# Fitting a minibinder to a DUF551 domain-containing protein

The target is a DUF551 domain-containing protein, possibly just one domain of it. Its site is a largely hydrophobic helical surface bordered by loops. All structures and binding effects described here are computed, not measured in a laboratory.

Target sequence: MQILINALDKIKKEISPASSLYDRGWNDALEKAKECFTSYNPVIEWIPTELMLPPEPDEDVDIEELPQYTVTIKGAEWPTSLRYIGNGEWADVGVGREIKYTVSAWMPMPEAYKEN

Starting binder, with 71 residues in three helices and their connecting loops: SPAERERLISILRRAASYVVRAIRIANGDFSGKPMTEEEEAAFADEQAEKHPEAYKIFRMMRESIERLEAQ

Here is the predicted structure of the unmutated complex.
Amino acid sequence: MQILINALDKIKKEISPASSLYDRGWNDALEKAKECFTSYNPVIEWIPTELMLPPEPDEDVDIEELPQYTVTIKGAEWPTSLRYIGNGEWADVGVGREIKYTVSAWMPMPEAYKEN
Amino acid sequence: SPAERERLISILRRAASYVVRAIRIANGDFSGKPMTEEEEAAFADEQAEKHPEAYKIFRMMRESIERLEAQ
Repeated sequence: MQILINALDKIKKEISPASSLYDRGWNDALEKAKECFTSYNPVIEWIPTELMLPPEPDEDVDIEELPQYTVTIKGAEWPTSLRYIGNGEWADVGVGREIKYTVSAWMPMPEAYKEN
Repeated sequence: SPAERERLISILRRAASYVVRAIRIANGDFSGKPMTEEEEAAFADEQAEKHPEAYKIFRMMRESIERLEAQ
């Protein structure tokens, strides 16, 4: 999905006050195509760590700033939240990097429920 | 799951239609005339030399749909 989003962004045209209706319409249609994917909330489905890991974090990002994922720790009865710290390793912010977790599956964290 | 597959197919179909719309606008067609899925594919094939990058993206979306439908 991200591959398609990136491809759509690559073919967009530069827009200036002199840009034609054709160029603006082209960009608008491509943005709408991209919005189809960015509004997609994937059905909750476990991703085995053997199949795929999350994106590798940048080396100089603090652990507290890393994204959290919903994970299954091997042997645990309930899912929990951990941060992916890279190279197949997972950590909890509140416990520090010293505790290593064996994660069997993960999924993106859903957005919090929003009340009307 | 079957429900997730159907949802992803729907999203890909809608996105593919917007790529066809972008090509139509680039050709000067702002009409918004609806096209069937088969008409879109035939049109995109006709536009492949004129809009190669958009065509490639359209094909990526269609091939993803075809793989999902084969499951």

Mutations always concern binder residues. Each candidate is built from, and compared with, the best design so far.

## The helical face around target Phe37

Problem: With Leu12 to Ala, Glu53 to Ser and Ala54 to Ser, is the predicted complex more or less stable?

Solution: Far less stable. The original residues rest on target Phe37, Ile11 and Trp26, respectively. The candidate cannot be placed reliably, perhaps because smaller or more polar side chains cover this hydrophobic surface poorly.

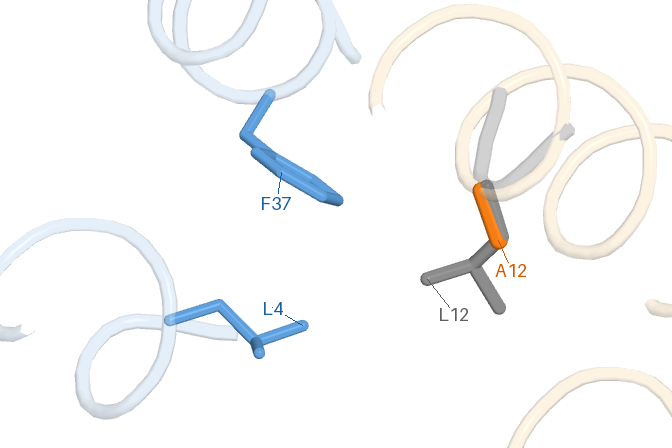
Leu12 to Ala is overlaid on the earlier pose, with the old side chain gray, the new one orange, and target Leu4 and Phe37 blue. Here and below, any dashes link polar atoms that lie close in one sampled model; a bond that most other predictions lack is treated as absent in the text.

Problem: How does a candidate with Ile11 to Leu, Leu12 to Ala and Ala15 to Gly rank in predicted binding?

Solution: Far below the starting design. All three original residues meet target Phe37, and the new pose is uncertain. Lost packing and glycine's tendency to loosen helices are plausible causes.

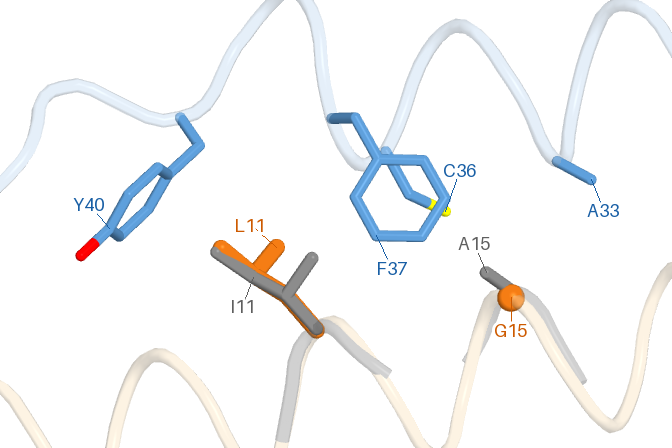
Ile11 to Leu and Ala15 to Gly are overlaid on the earlier pose beside target Ala33, Cys36, Phe37 and Tyr40.

Problem: Is predicted binding worse or better with Leu8 to Phe, Val19 to Thr and Ala54 to Val?

Solution: Worse. Binder Leu8 and Val19 only graze the target, while Ala54 sits against target Trp26. Added bulk may crowd the interface, but no dependable pose confirms this.

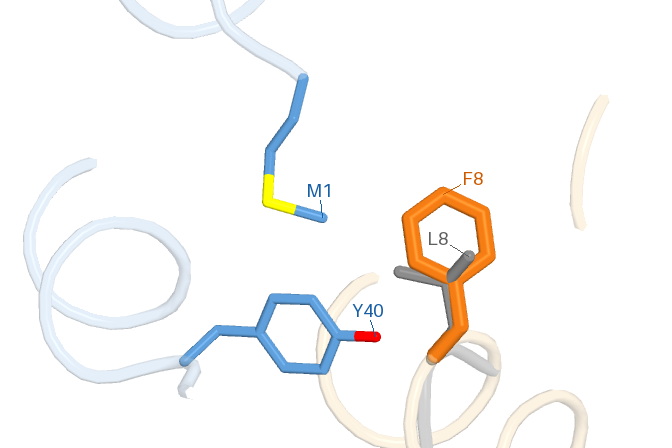
Leu8 to Phe is overlaid on the earlier pose near target Met1 and Tyr40.

Problem: Do Ile11 to Met, Leu12 to Tyr and Ile25 to Ala make the modelled complex more or less stable?

Solution: More stable, and all three are carried forward. Met11 keeps target Cys36, Phe37 and Tyr40 and adds Met1, while Tyr12 spans target Phe37 and now Leu4. Ala25 retains target Gly25 but gives up Tyr22. The pose shifts, costing Glu4 its hydrogen bond to target Tyr40 and Arg21 its contact with target Ala29. Longer reach at 11 and 12 may outweigh these losses.

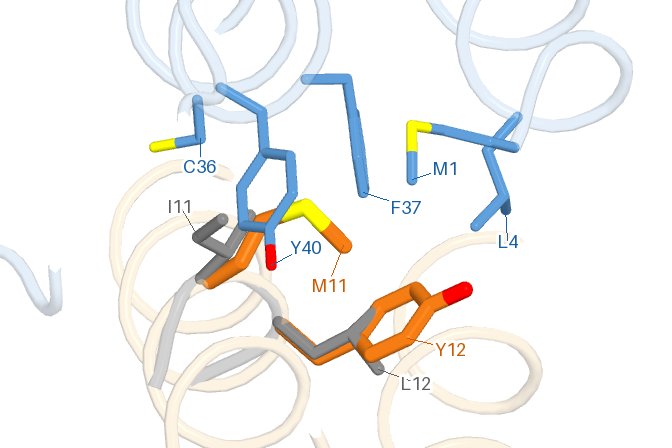
Ile11 to Met and Leu12 to Tyr appear in the new pose with target Met1, Leu4 and Phe37.

## The first helix and its adjoining loop

Problem: Where do Phe30 to Lys and Thr36 to Ser place the candidate in predicted binding?

Solution: Below the best design so far. Phe30 covers target Leu21 and Tyr22, whereas charged lysine only brushes Leu21, a likely cost. Position 36 stays peripheral, and a new backbone hydrogen bond between binder Glu37 and target Leu53 does not compensate.

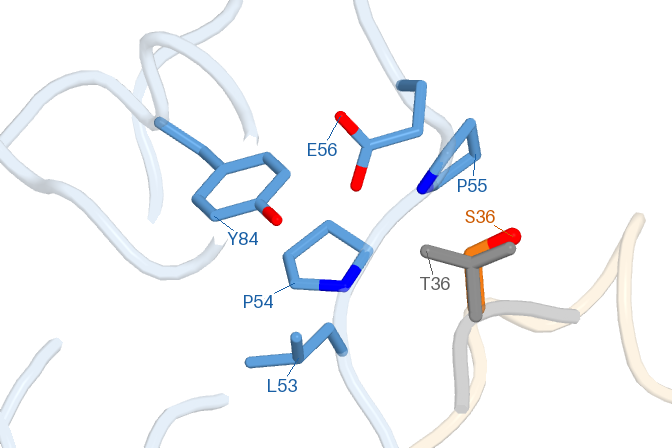
Thr36 to Ser appears near target Leu53, Pro54, Pro55 and Glu56.

Problem: Is computed binding worse or better with Glu6 to Leu, Met11 to Ile and Ala25 to Val?

Solution: About unchanged, so the mutations are not kept. Leu6 finds no lasting partner, and Ile11 loses target Met1. Val25 gains target Tyr22, while binder Glu4 and Arg21 recover their earlier contacts. Gains and losses may cancel.

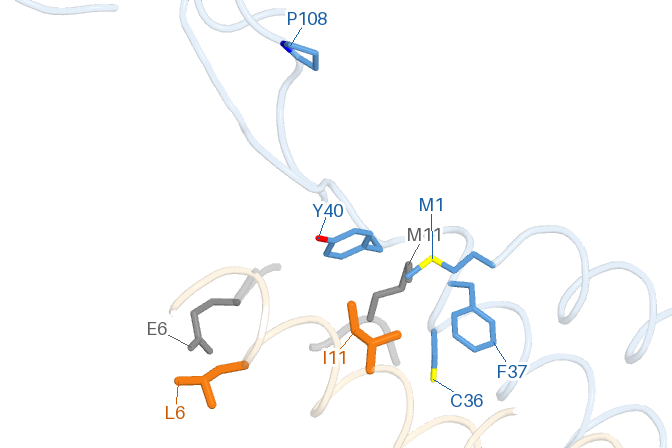
Met11 to Ile and Glu6 to Leu appear with target Met1, Phe37, Tyr40 and Pro108.

Problem: With Phe30 to Leu, Gly32 to Ser and Glu37 to Asp, is the predicted complex more or less stable?

Solution: More stable, making this the best design so far. Leu30 stays hydrophobic and holds target Tyr22, though not Leu21. Ser32, like glycine, skims target Glu50. Position 37 releases target Met52, which binder Arg14 now meets. No single mutation can take the credit.

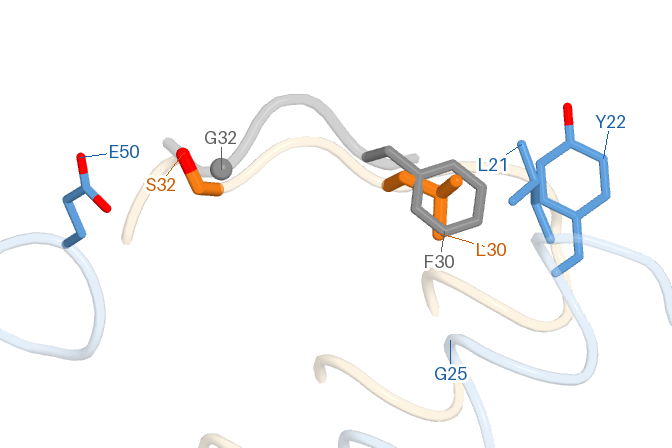
Phe30 to Leu and Gly32 to Ser appear with target Leu21, Tyr22 and Glu50.

Problem: How does predicted binding rank with Met11 to Ile, Ala25 to Val and Leu30 to Phe?

Solution: Below the best design so far. Ile11 trades target Met1 for Tyr40, Val25 adds target Tyr22, and Phe30 adds target Leu21. Despite these and other gains, binder Arg7 loses target Pro42 and Ile44, including a backbone hydrogen bond, which may matter more.

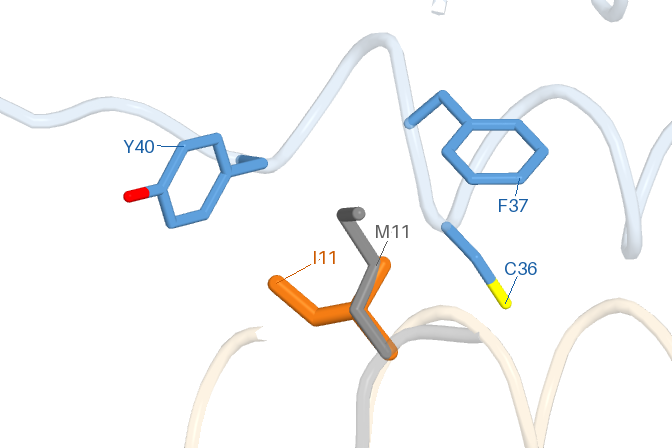
Met11 to Ile appears in the new pose beside target Cys36, Phe37 and Tyr40.

Problem: Is binding expected to be worse or better with Ala15 to Ser, Ala22 to Phe and Ile23 to Leu?

Solution: Far worse, with no trustworthy pose. Ala15 nestles against target Cys36 and Phe37, and Ala22 against target Trp26 and Leu30, while Ile23 is marginal. These close hydrophobic fits probably tolerate a hydroxyl or bulky ring poorly.

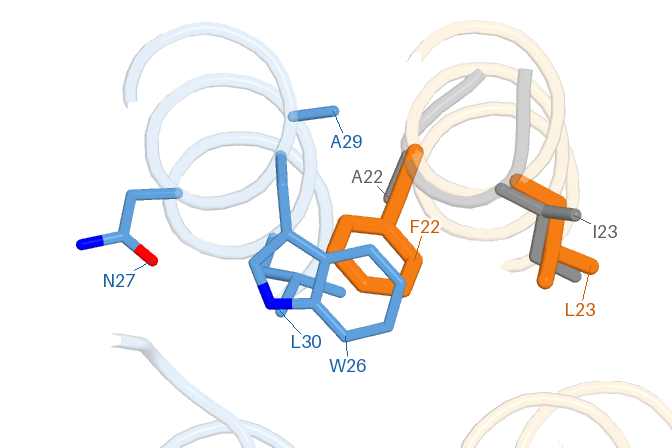
Ala22 to Phe and Ile23 to Leu are overlaid on the earlier pose near target Trp26 and Leu30.

## The central patch and its surroundings

Problem: Do Ala41 to Glu and Glu69 to Ala make the computed complex more or less stable?

Solution: More stable, and both are kept. Neither position steadily touches the target before or after, and binder Arg7 loses its hydrogen bond to target Pro42. The contacts do not explain the gain.

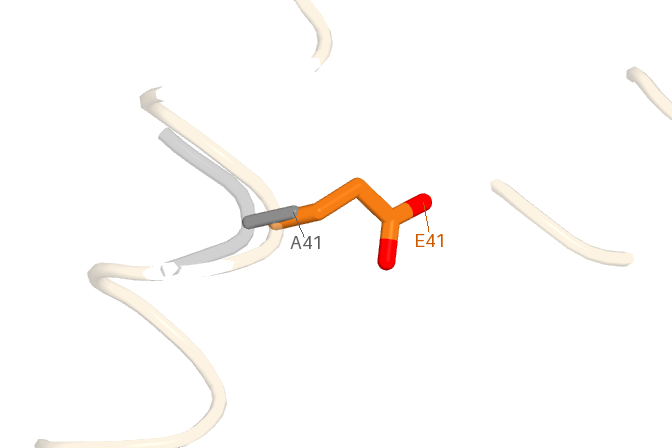
Ala41 to Glu appears with no target residue close enough to draw.

Problem: Where does a candidate with Met11 to Phe, Arg13 to Trp and Tyr18 to Asp rank in predicted binding?

Solution: Far below the best design so far, with its placement unresolved. Met11 lies on target Met1, Cys36 and Phe37, Arg13 on target Met52, and Tyr18 on target Lys32, Ala33, Cys36 and Leu51. The new rings may not fit, and short, charged aspartate is unlikely to replace tyrosine's broad surface.

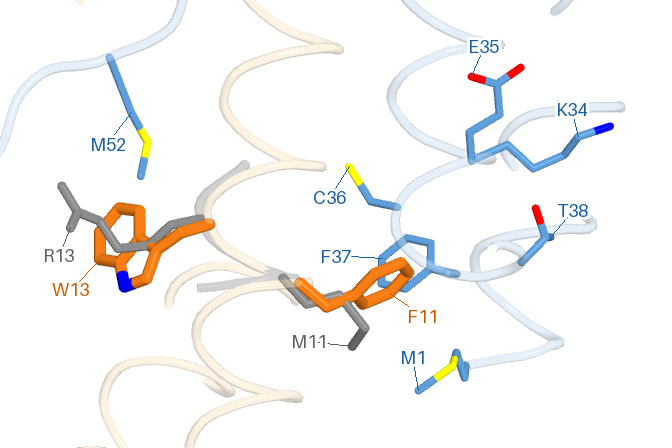
Met11 to Phe and Arg13 to Trp are overlaid on the earlier pose near target Met1, Cys36, Phe37 and Met52.

Problem: Is predicted binding worse or better with Arg13 to Gln?

Solution: Worse. Arginine leans on target Met52, whereas glutamine makes no lasting contact. This lone mutation suggests that arginine's length, and possibly its charge, matters here.

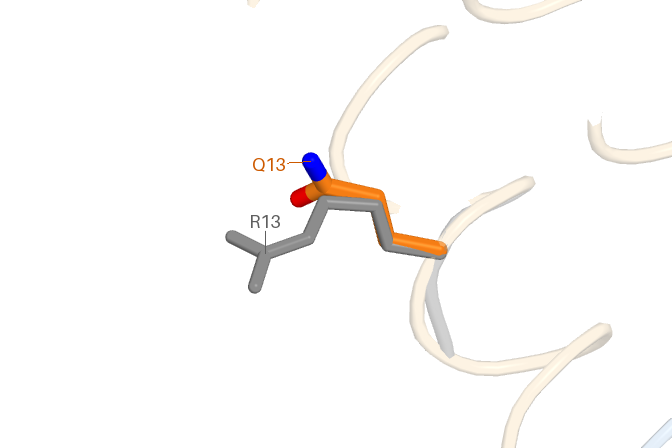
Arg13 to Gln appears in the new pose, with no target residue close enough to draw.

Problem: With Gly28 to Pro, is the modelled complex more or less stable?

Solution: Less stable. Proline presses against target Tyr22, which glycine only grazes, but binder Leu30 loses that tyrosine and binder Ala54 loses target Trp26. A stiffer loop may unseat those contacts.

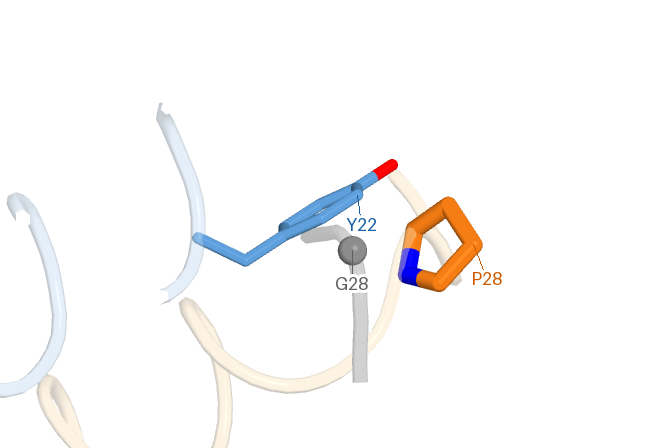
Gly28 to Pro appears beside target Tyr22.

Problem: How does computed binding rank with Met11 to Gly and Ala15 to Ile?

Solution: Far below the best design so far. Both original residues contact target Cys36 and Phe37, and no reliable pose survives. Glycine probably leaves a gap, while branched isoleucine may overfill alanine's space.

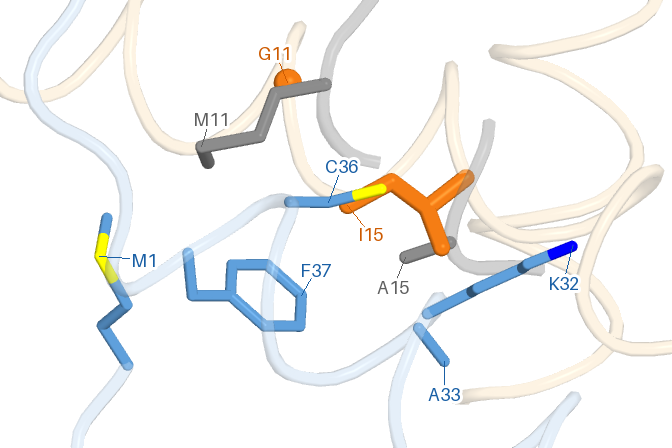
Ala15 to Ile and Met11 to Gly are overlaid on the earlier pose near target Ala33, Cys36 and Phe37.

## Along the target loop beyond Phe37

Problem: Is predicted binding worse or better with Arg14 to Ile, Arg21 to Met and Ser32 to Tyr?

Solution: Worse. Ile14 keeps some packing but loses the salt bridge to target Glu45. Met21 loses the hydrogen bond to the backbone of target Glu50, and Tyr32 leaves that residue too. This acidic stretch seems to suit basic, hydrogen-bonding partners.

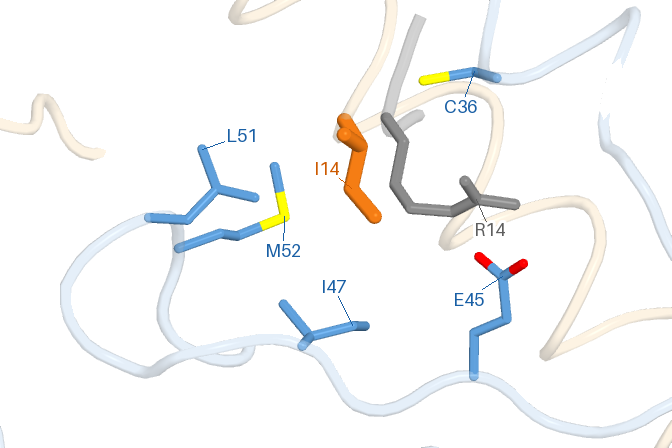
Arg14 to Ile appears with target Cys36, Glu45, Ile47 and Met52.

Problem: Do Arg7 to Lys, Met11 to Leu and Gly28 to Pro make the predicted complex more or less stable?

Solution: Far less stable. Position 7 moves from target Pro42 and Val43 to Tyr40, Leu11 swaps target Met1 for Tyr40, and Pro28 has no steady partner. In the shifted pose, binder His51 replaces Ala54 on target Trp26. Proline, already unfavorable alone, probably contributes.

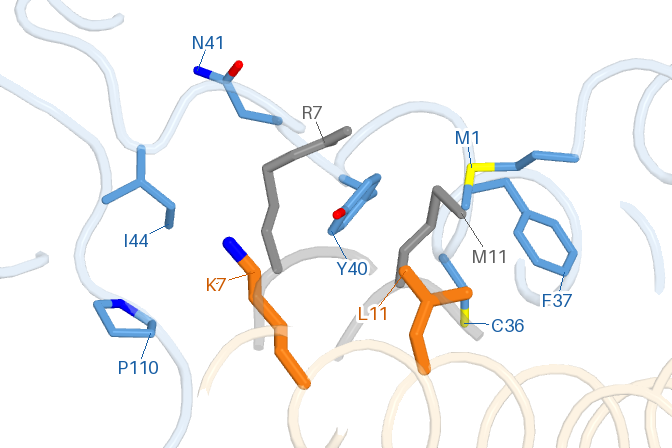
Met11 to Leu and Arg7 to Lys appear with target Met1, Phe37, Tyr40 and Ile44.

Problem: Where does Glu6 to Ala place the candidate in predicted binding?

Solution: Above the best design so far, and it is kept. Glutamate rests on target Ile44, whereas alanine lightly brushes target Ile47, Pro48, Leu51 and Met52. The pose shifts, bringing binder Pro2 and Ala3 onto target Met52 and moving Arg7 from target Val43 to Tyr40. A small, uncharged residue may let this hydrophobic stretch settle closer.

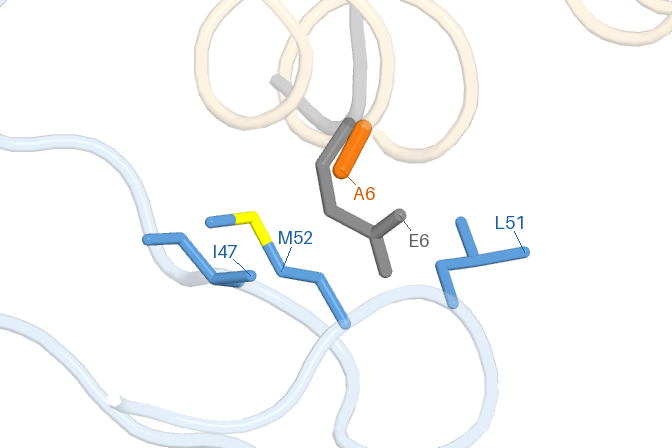
Glu6 to Ala appears in the new pose near target Ile47, Leu51 and Met52.

Problem: Is modelled binding worse or better with Met11 to Ile and Gly28 to Ala?

Solution: Worse. Ala28 gains target Tyr22, but Ile11 loses target Met1, binder Pro2 and Ala3 leave target Met52, and Arg7 leaves target Tyr40. Either mutation could be responsible.

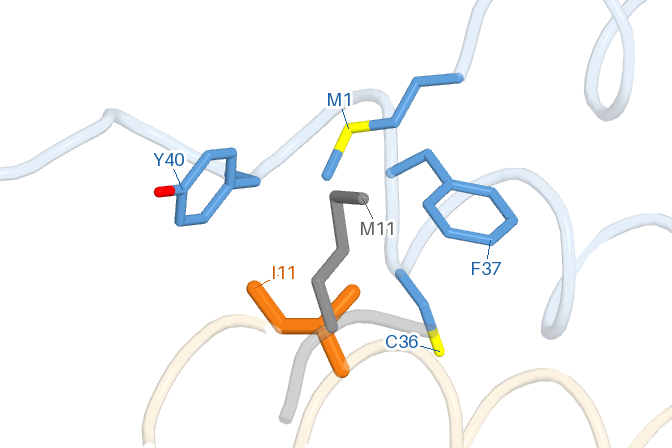
Met11 to Ile appears beside target Met1, Cys36, Phe37 and Tyr40.

## The whole interface

The best design overall is the Glu6 to Ala candidate, predicted to bind far better than the start. It also carries Met11, Tyr12, Ala25, Leu30, Ser32, Asp37, Glu41 and Ala69, and its interface is modelled with confidence.

Its sequence: SPAERARLISMYRRAASYVVRAIRAANGDLSSKPMTDEEEEAFADEQAEKHPEAYKIFRMMRESIERLAAQ

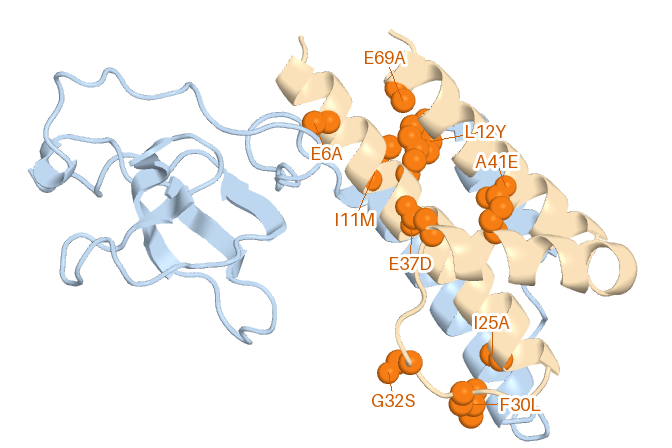
The whole complex shows the target in pale blue and the binder in pale orange, with side chains changed from the start as orange spheres.

The predictions favor hydrophobic cover around target Cys36 and Phe37, with long side chains at binder 11 and 12, an aromatic at 18, and alanine at 15. Binder Ala22, Ala26 and Ala54 fit against target Trp26, and Leu30 covers target Leu21 and Tyr22. Support for these choices comes from grouped mutations or from contacts alone, as it does for binder Ile57, Met60 and Met61 on the target's first helix.

Along the target loop, the predictions favor alanine at binder 6 and arginine at 13 and 14, which end up in salt bridges with target Glu50 and Glu45, respectively. Binder Arg7 adds hydrogen bonds to that loop's backbone. The predictions disfavor proline at 28 and combinations that strip side chains from 11 or 12, enlarge the close-fitting alanines, or put charge at 18 or 30.